# Side-chain replacements in a minibinder against a Parvimonas chemotaxis protein

The target was a chemotaxis protein from Parvimonas, or possibly one domain of it.

Target sequence: MKKKILALVFTCILLAGCSNSQKEKELQTKVEQLEEKNKELEDTIKKLEESQKKYERLSKINKYVEDFTAKYTKSTMFAVATFNDETNSFNIQLLEQAASDVSRMIGYKNNGKVNKNVLDLWETEITGTAIEASNNLKNINVTVKILQPLDKTKTIVEVKDGNVIKDIMK

Starting binder sequence: MSEELEKLQKRFSELSGELLEMGFFGTPAYYKKMMKNPDAKKKVLEMLRIIEEAERLLEEEARELRRRRRR

Structure prediction before any mutation:
Amino acid sequence: MKKKILALVFTCILLAGCSNSQKEKELQTKVEQLEEKNKELEDTIKKLEESQKKYERLSKINKYVEDFTAKYTKSTMFAVATFNDETNSFNIQLLEQAASDVSRMIGYKNNGKVNKNVLDLWETEITGTAIEASNNLKNINVTVKILQPLDKTKTIVEVKDGNVIKDIMK
Amino acid sequence: MSEELEKLQKRFSELSGELLEMGFFGTPAYYKKMMKNPDAKKKVLEMLRIIEEAERLLEEEARELRRRRRR
């Protein structure tokens, strides 16, 4: 009787050893599955972070489009702003008397009739407005453009990160 | 457009250009500055008179056109 019990006990010890090896393989498989899921979660987190950065950037730009329009449409200079995603530009369109005055200044330049007062006025009000807008959008990688009053496909001043990169008066 | 309106438009444009050459935009931010400068103020007041006269002439033309188009 007791020889079969001893053999049975020895067999159980061997099976416990095999069961430990099977548990180790199962744990390794689970570790590999968790590693794959963790990588998928990391990729998902990265995509979400990129989307959040895009949303935050557009939100800042759109807020300043509203603030610019509120400030400049009626009280400082007749102007309105829009954002163009394709050109990555904050576009300022001059309206009414501002458009007329700027068109005249461009005419003065084309005819060689620009005086110091006109140059100072352009620098203060036209170039200065573009620089102010660029500084409000600093570190967002946006080009500020003032559109030509008579041809919206052309620009008269361009500013990026507070630096003037185009100015037809200079 | 009548010859009178063309003369008013030319004078208005001339005054606007003179103000620009003096360093004044025709936008709200410059209204107070122009009224403090005697020469600029004189030009602005003349421009306002031109607007009033042009409005009167345009109303006259509109009445005359309606009279000619009356059924």

All structures and binding outcomes here are model predictions, and experiments might show something different.

## The first helix and the adjoining loop

Round 1 made the replacement S16Q in the binder's first helix, where serine only grazed target Q97, D101 and R104. The predicted binding was essentially unchanged, so the starting design remained the baseline, the best design so far. Q16 formed a hydrogen bond to target Q97, but binder G17 lost its backbone bond to target Y108, and the two effects may have cancelled.

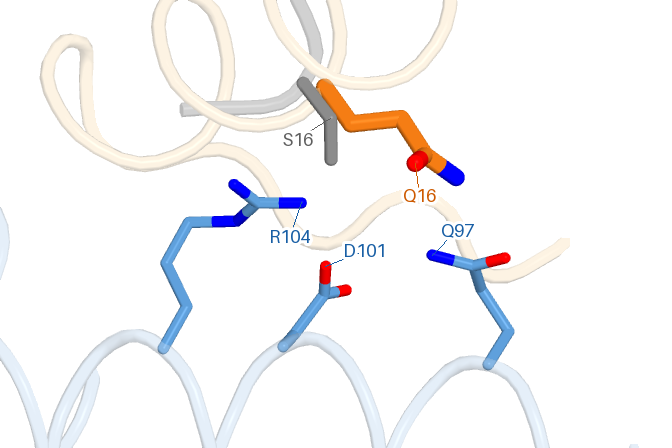
S16Q beside target Q97, D101 and R104, with the old side chain in gray, the new one in orange and target residues in blue. Throughout, dashed lines are the polar contacts of just the one model drawn; a bond that most other predictions lack is treated as absent in the text.

Round 2 introduced G23S in the binder's loop, where glycine lay just within reach of target N117 and L121. By the model, the variant was far less likely to bind. It had no reliable position on the target. Glycine allows backbone angles that other residues resist, and this turn may have depended on them.

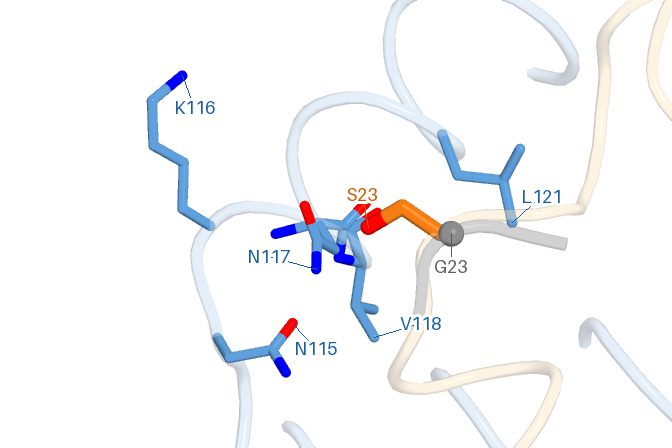
G23S, laid onto the baseline pose, near target N117, V118 and L121.

In round 3, L20Y/F24L/Y30R changed three binder positions. L20 had rested against target D101, R104 and M105, F24 had brushed L121, and Y30 had lain against L121 and E125, hydrogen bonding to the latter. The modelled interaction became much weaker, with no dependable docking. Crowding at position 20 or loss of the ring at 30 could have been responsible.

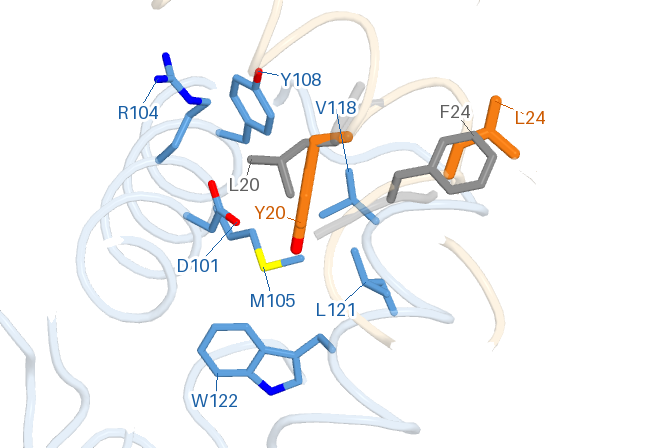
L20Y and F24L on the baseline pose, with target D101, R104, M105 and L121.

Round 4 tried L20F/G23R/F24M, replacing the binder leucine that met target D101, R104 and M105 and two loop residues at the fringe of target L121. This design was predicted to bind far more weakly, and its placement was uncertain. Removing G23 had been costly by itself, so little could be learned about the other replacements.

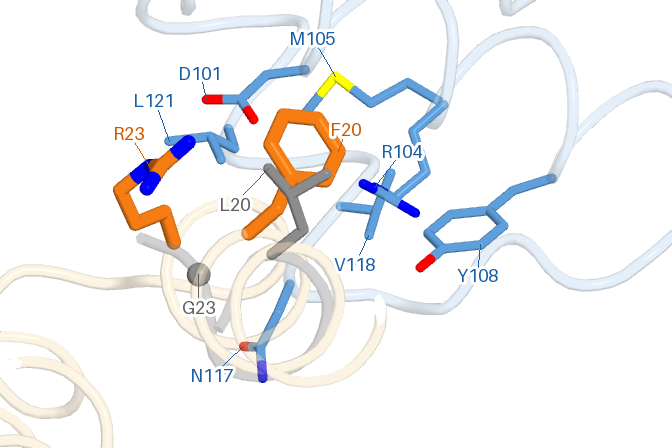
L20F and G23R on the baseline pose, among target R104, M105, N117 and L121.

## The surface around target M105 and L121

Round 5 made F25M in the binder's loop, where the ring had contacted target D101, V102, M105, L121, E125 and I126. The modelled interaction grew stronger, and the variant became the baseline. M25 kept D101, M105, L121 and E125, gave up V102 and I126, and reached A98. A flexible hydrophobic chain perhaps fitted this partly polar surface more comfortably than a rigid ring.

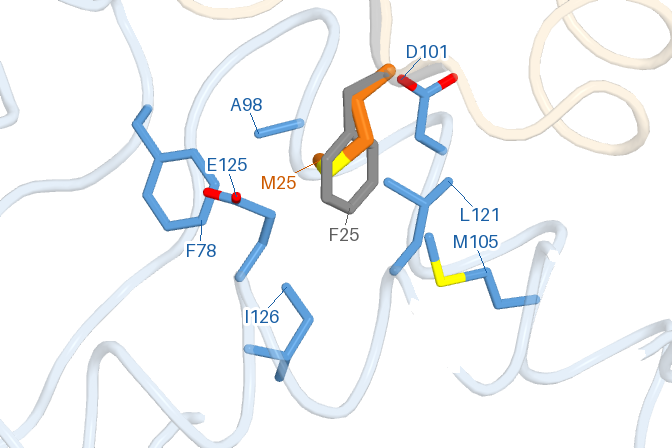
F25M among target A98, D101, M105, L121 and E125.

Round 6 combined L20F/E21A/F24W. Binder L20 had sat against target D101, R104 and M105, and F24 at the edge of L121. Binder E21 had leaned on and hydrogen bonded to target Y108, while its backbone bonded to N115 and N117. Binding became much less likely, by the model, which found no convincing arrangement. Larger rings may have crowded the interface just as the glutamate's contacts were removed.

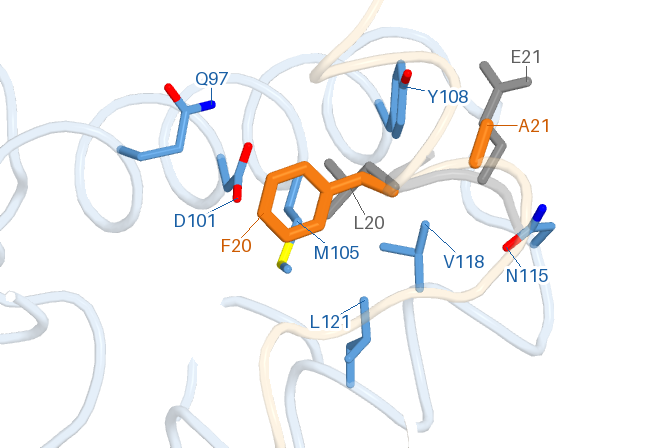
L20F and E21A on the baseline pose, near target M105, Y108 and N115.

Round 7 tested S13Y/E21A/M25F. Binder S13 had hydrogen bonded to target R104, E21 had engaged Y108, N115 and N117, and M25 had covered the patch around M105 and L121. Predicted binding weakened sharply. Y13 lay against R104 with only the backbone bond retained, A21 kept its backbone bonds but lost Y108, and F25 regained V102 and I126. New contacts elsewhere did not compensate. Lost side-chain hydrogen bonds and the reversal of round 5 may each have contributed.

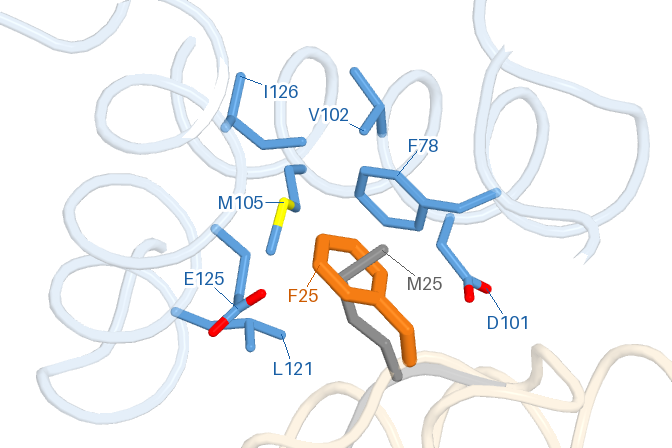
M25F among target F78, V102, M105, L121 and I126.

The replacements in round 8 were G17A/E21D/G23K/F24Q. Binder E21 had bonded to target Y108, N115 and N117, whereas G17 made only slight contact with R104 and Y108, G23 with N117 and L121, and F24 with L121. The variant was predicted to bind much more weakly and could not be placed reliably. Losing G23 again was a plausible cause, and the shorter aspartate may also have fallen short of Y108.

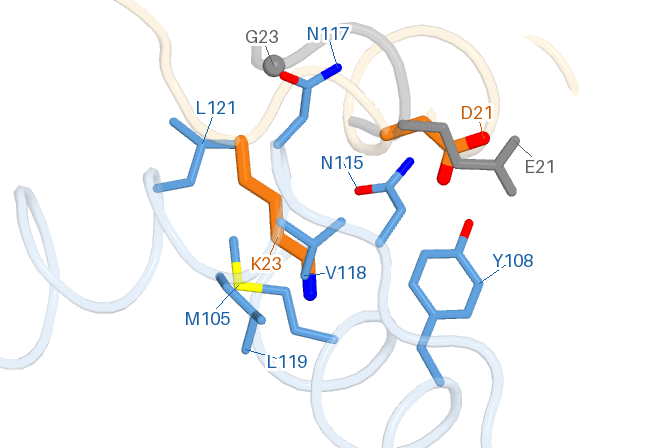
E21D and G23K on the baseline pose, beside target Y108, N115 and N117.

Round 9 rewrote the binder's loop and the start of its second helix with G23M/M25H/T27Y/P28R. G23 had skirted target N117 and L121, M25 had met the M105 patch, T27 had touched A98, and P28 had touched T76. The modelled interaction weakened greatly, leaving no well-defined complex. Removing both glycine and proline may have reshaped the loop, and histidine offered a more polar face to M105 and L121.

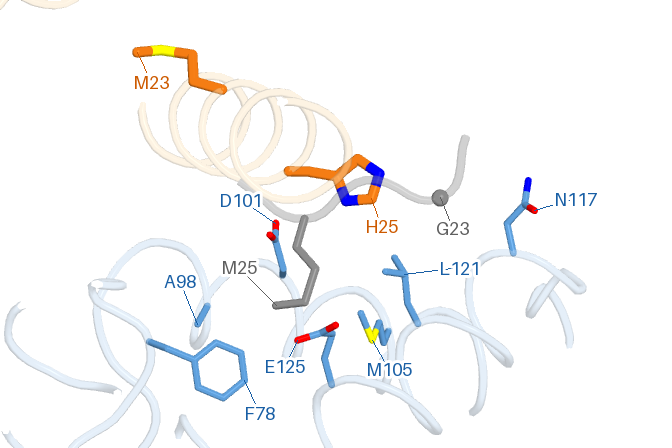
M25H and G23M on the baseline pose, with target M105, N117, L121 and E125.

In round 10, L20V/G23H/P28N replaced the binder leucine against target D101, R104 and M105, the glycine near N117 and the proline against T76. The model made this design far less likely to bind and gave it no trustworthy orientation. Valine is shorter than leucine and less suited to helices, although the missing G23 could have been enough.

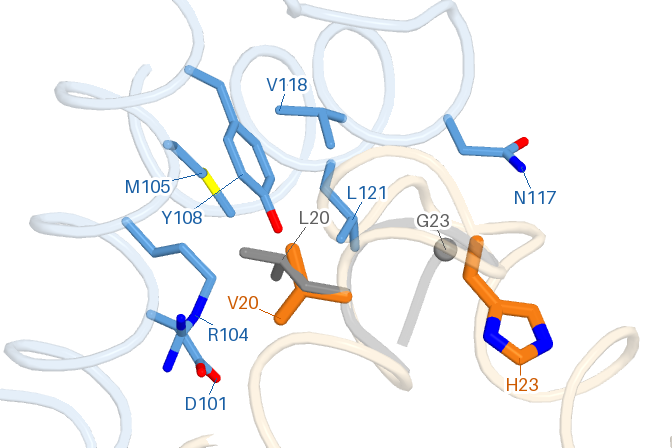
L20V and G23H on the baseline pose, near target D101, M105 and N117.

Round 11 applied S13Q/G17E/E21D/Y30K. Binder S13, E21 and Y30 had hydrogen bonded to target R104, Y108 and E125 respectively, and G17 had lightly touched R104 and Y108. Much weaker binding was predicted, with the binder's location unresolved. Although E17 and K30 offered charges opposite to target R104 and E125, these apparently could not make up for the fit of the original residues.

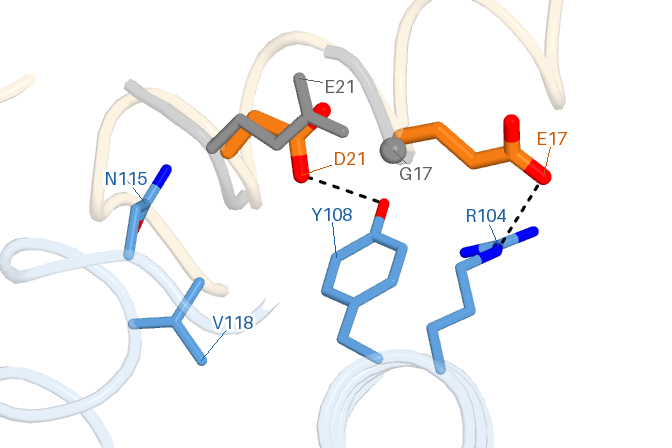
E21D and G17E beside target R104, Y108 and N115.

## The edge formed by target Q97, D101 and T76

Round 12 brought together F12Y/S16Q/F24Y. Binder F12 had grazed target Q97, S16 was hydrogen bonded to Q97 and D101 in this baseline, and F24 had brushed L121. The variant was predicted to bind more tightly, and all three replacements were carried forward. Q16 bonded to Q97, Y12 made no lasting target contact, and Y24 remained marginal to L121. These contacts did not explain the gain. Since S16Q alone had been neutral earlier, the tyrosines or the combination may have mattered.

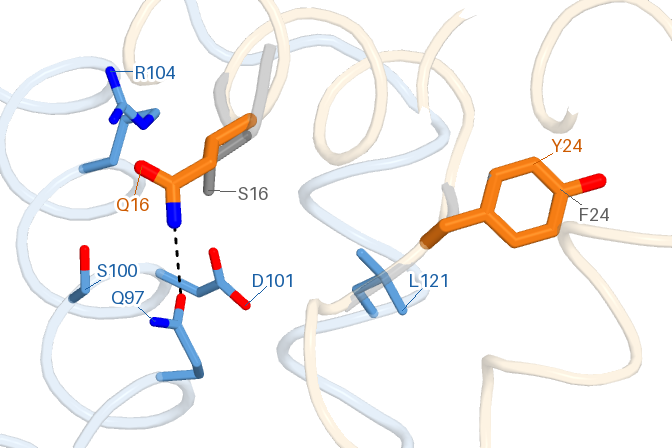
S16Q and F24Y with target Q97, D101, R104 and L121.

Round 13 made G26V at a binder loop position whose backbone hydrogen bonded to target D101. The modelled interaction became far weaker. That bond survived and binder Q16 gained bonds to target S100 and D101, but binder M25 lost its contact with target F78, and P28 its contact with T76. A purely nonpolar side chain beside Q97 and D101 probably suited the site poorly and may have shifted the loop.

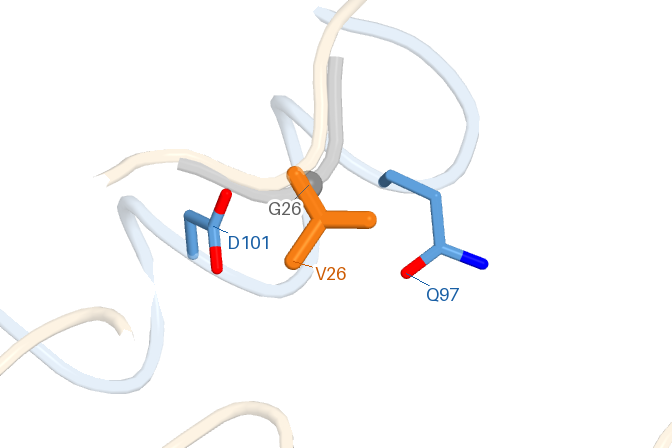
G26V next to target Q97 and D101.

Round 14 placed P28F at the start of the binder's second helix, where proline had rested on target T76. By the model, the design was less likely to bind. F28 only skimmed target S75 and T76, and binder M25 again lost F78. The compact proline likely seated this end of the helix better than the bulky ring did.

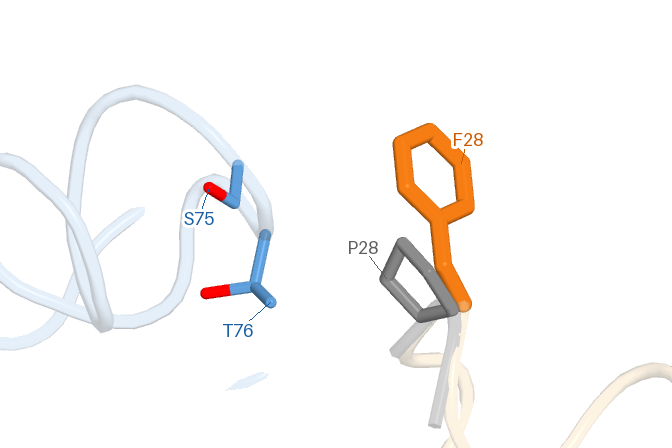
P28F beside target S75 and T76.

## The span from target Y108 to E125

Round 15 examined L20Y alone, at the binder leucine then nestled among target D101, R104, M105 and L121. Predicted binding fell steeply, and no credible bound structure emerged. Tyrosine was probably too large for this site. Together with the earlier phenylalanine and valine variants, the result suggested a close fit to leucine's shape.

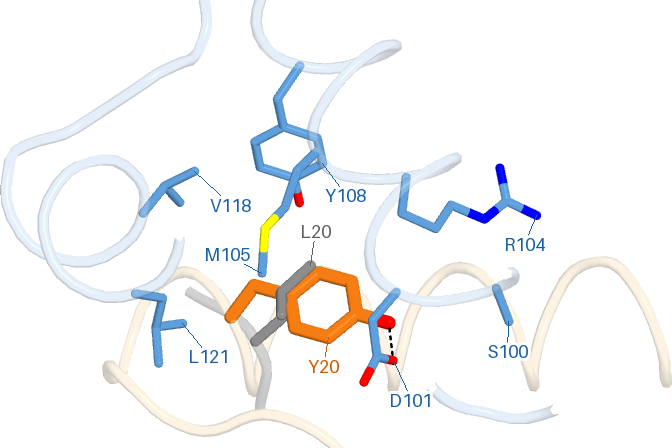
L20Y among target D101, R104, M105 and L121.

Round 16 comprised K7R/G26V/Y30M/L58I. Binder K7 and L58 had no persistent target contacts, the G26 backbone had bonded to target D101, and Y30 had met L121 and bonded to E125. The modelled interaction was again much weaker. R7 and I58 stayed out of the interface, V26 lost the backbone bond, and M30 kept only L121. New hydrogen bonds from binder Y12 and Q16 did not offset this. G26V had already been damaging alone, so the cost of Y30M remained unclear.

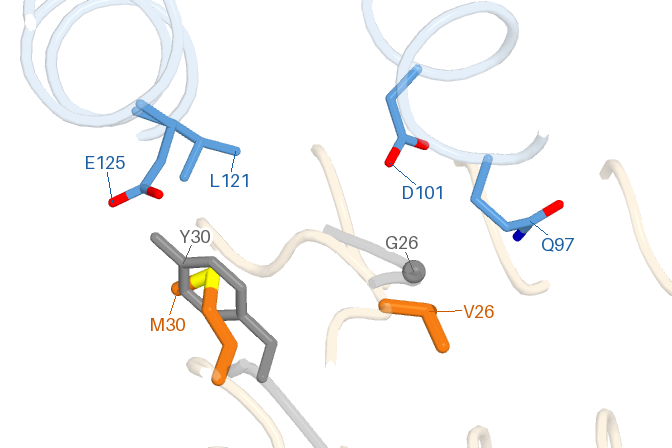
Y30M and G26V with target Q97, D101, L121 and E125.

Round 17 introduced G17M/M22A/G26T/Y30F. Binder G17 had lain at the margin of target R104 and Y108, and M22 at that of N117. G26 had supplied its backbone bond to D101, and Y30 had engaged L121 and E125. Tighter binding was predicted, and this variant became the baseline.

M17 now lay against target R104 and Y108, while A22 stayed peripheral. T26 kept the backbone bond and added side-chain bonds to Q97 and D101. F30 retained L121 and E125 without the hydrogen bond. Binder Y12 bonded to target Q97, Q16 exchanged Q97 for S100 and D101, and M25 lost F78 and A98. Threonine resembles valine in shape, so its hydroxyl plausibly suited this polar site, and methionine may have filled space left by glycine. No single replacement could be credited.

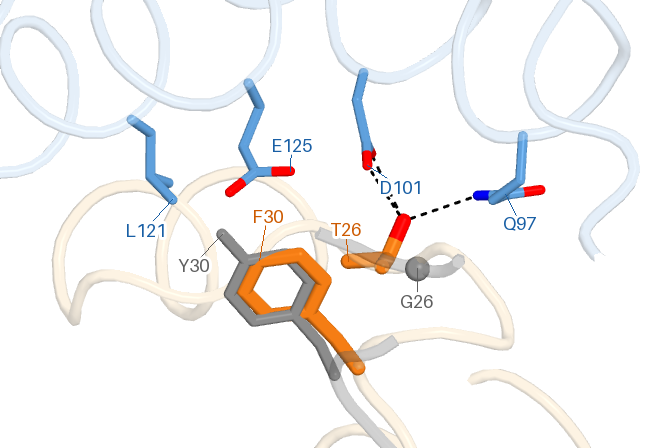
Y30F and G26T with target Q97, D101, L121 and E125.

Round 18 tested Q16A/M17G/A22E/T26P. Binder Q16 had hydrogen bonded to target S100, D101 and R104, M17 had covered R104 and Y108, A22 had just reached N117, and T26 had bonded to Q97 and D101. The design became far less likely to bind, by the model, and lacked a settled position. Proline has neither a hydroxyl nor a backbone NH, and the smaller residues at 16 and 17 presumably removed further support.

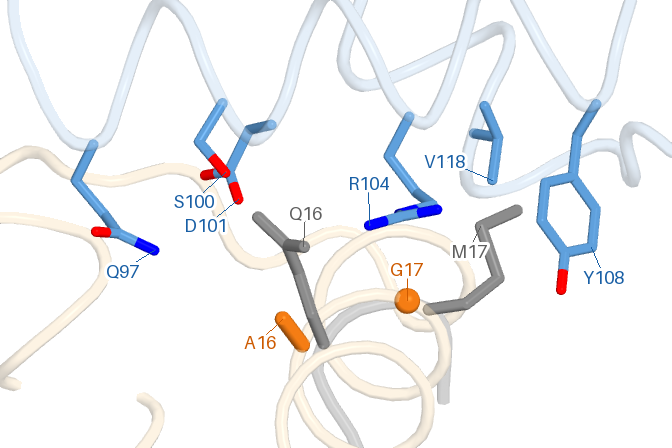
Q16A and M17G on the baseline pose, near target S100, D101, R104 and Y108.

## What the predictions favor against this target

The best design came from round 17 and carried F12Y/S16Q/G17M/M22A/F24Y/F25M/G26T/Y30F. It was predicted to bind far more tightly than the starting design, with a confidently modelled interface.

Final binder sequence: MSEELEKLQKRYSELQMELLEAGYMTTPAFYKKMMKNPDAKKKVLEMLRIIEEAERLLEEEARELRRRRRR

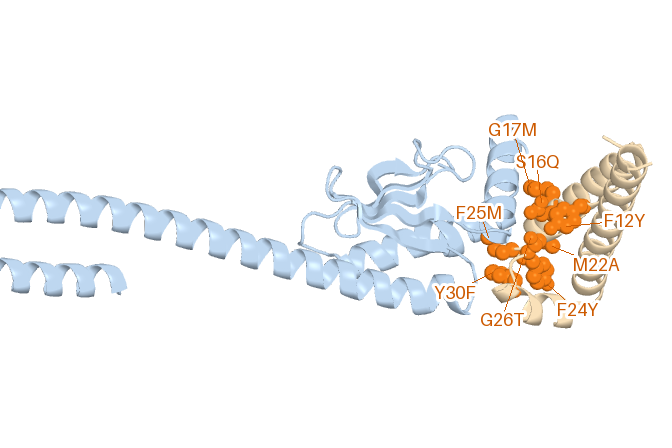
The final complex, with the target in pale blue, the binder in pale orange and side chains that differ from the start as orange spheres.

The predictions favored well-fitted hydrophobic side chains across the target's helical face. These were binder L20 against target D101, R104 and M105, a flexible M25 against D101, L121 and E125, M17 against R104 and Y108, and a ring at 30 against L121 and E125. Along the target's polar edge of Q97, S100, D101 and R104, they favored uncharged hydrogen-bonding residues, namely binder Y12, S13, Q16 and T26. Binder E21 held target N115 and N117 through its backbone, and T27 rested against Q97 and A98. Support for most of these choices came from contacts and grouped replacements, with only M25 improving the prediction in isolation.

The clearest things to avoid, according to the predictions, were tyrosine at binder position 20, valine at 26, phenylalanine in place of P28, and the loss of G23, where even serine was poorly tolerated. Shortening E21 and placing a positive charge at 30 also accompanied weaker predicted binding, though neither was tested alone.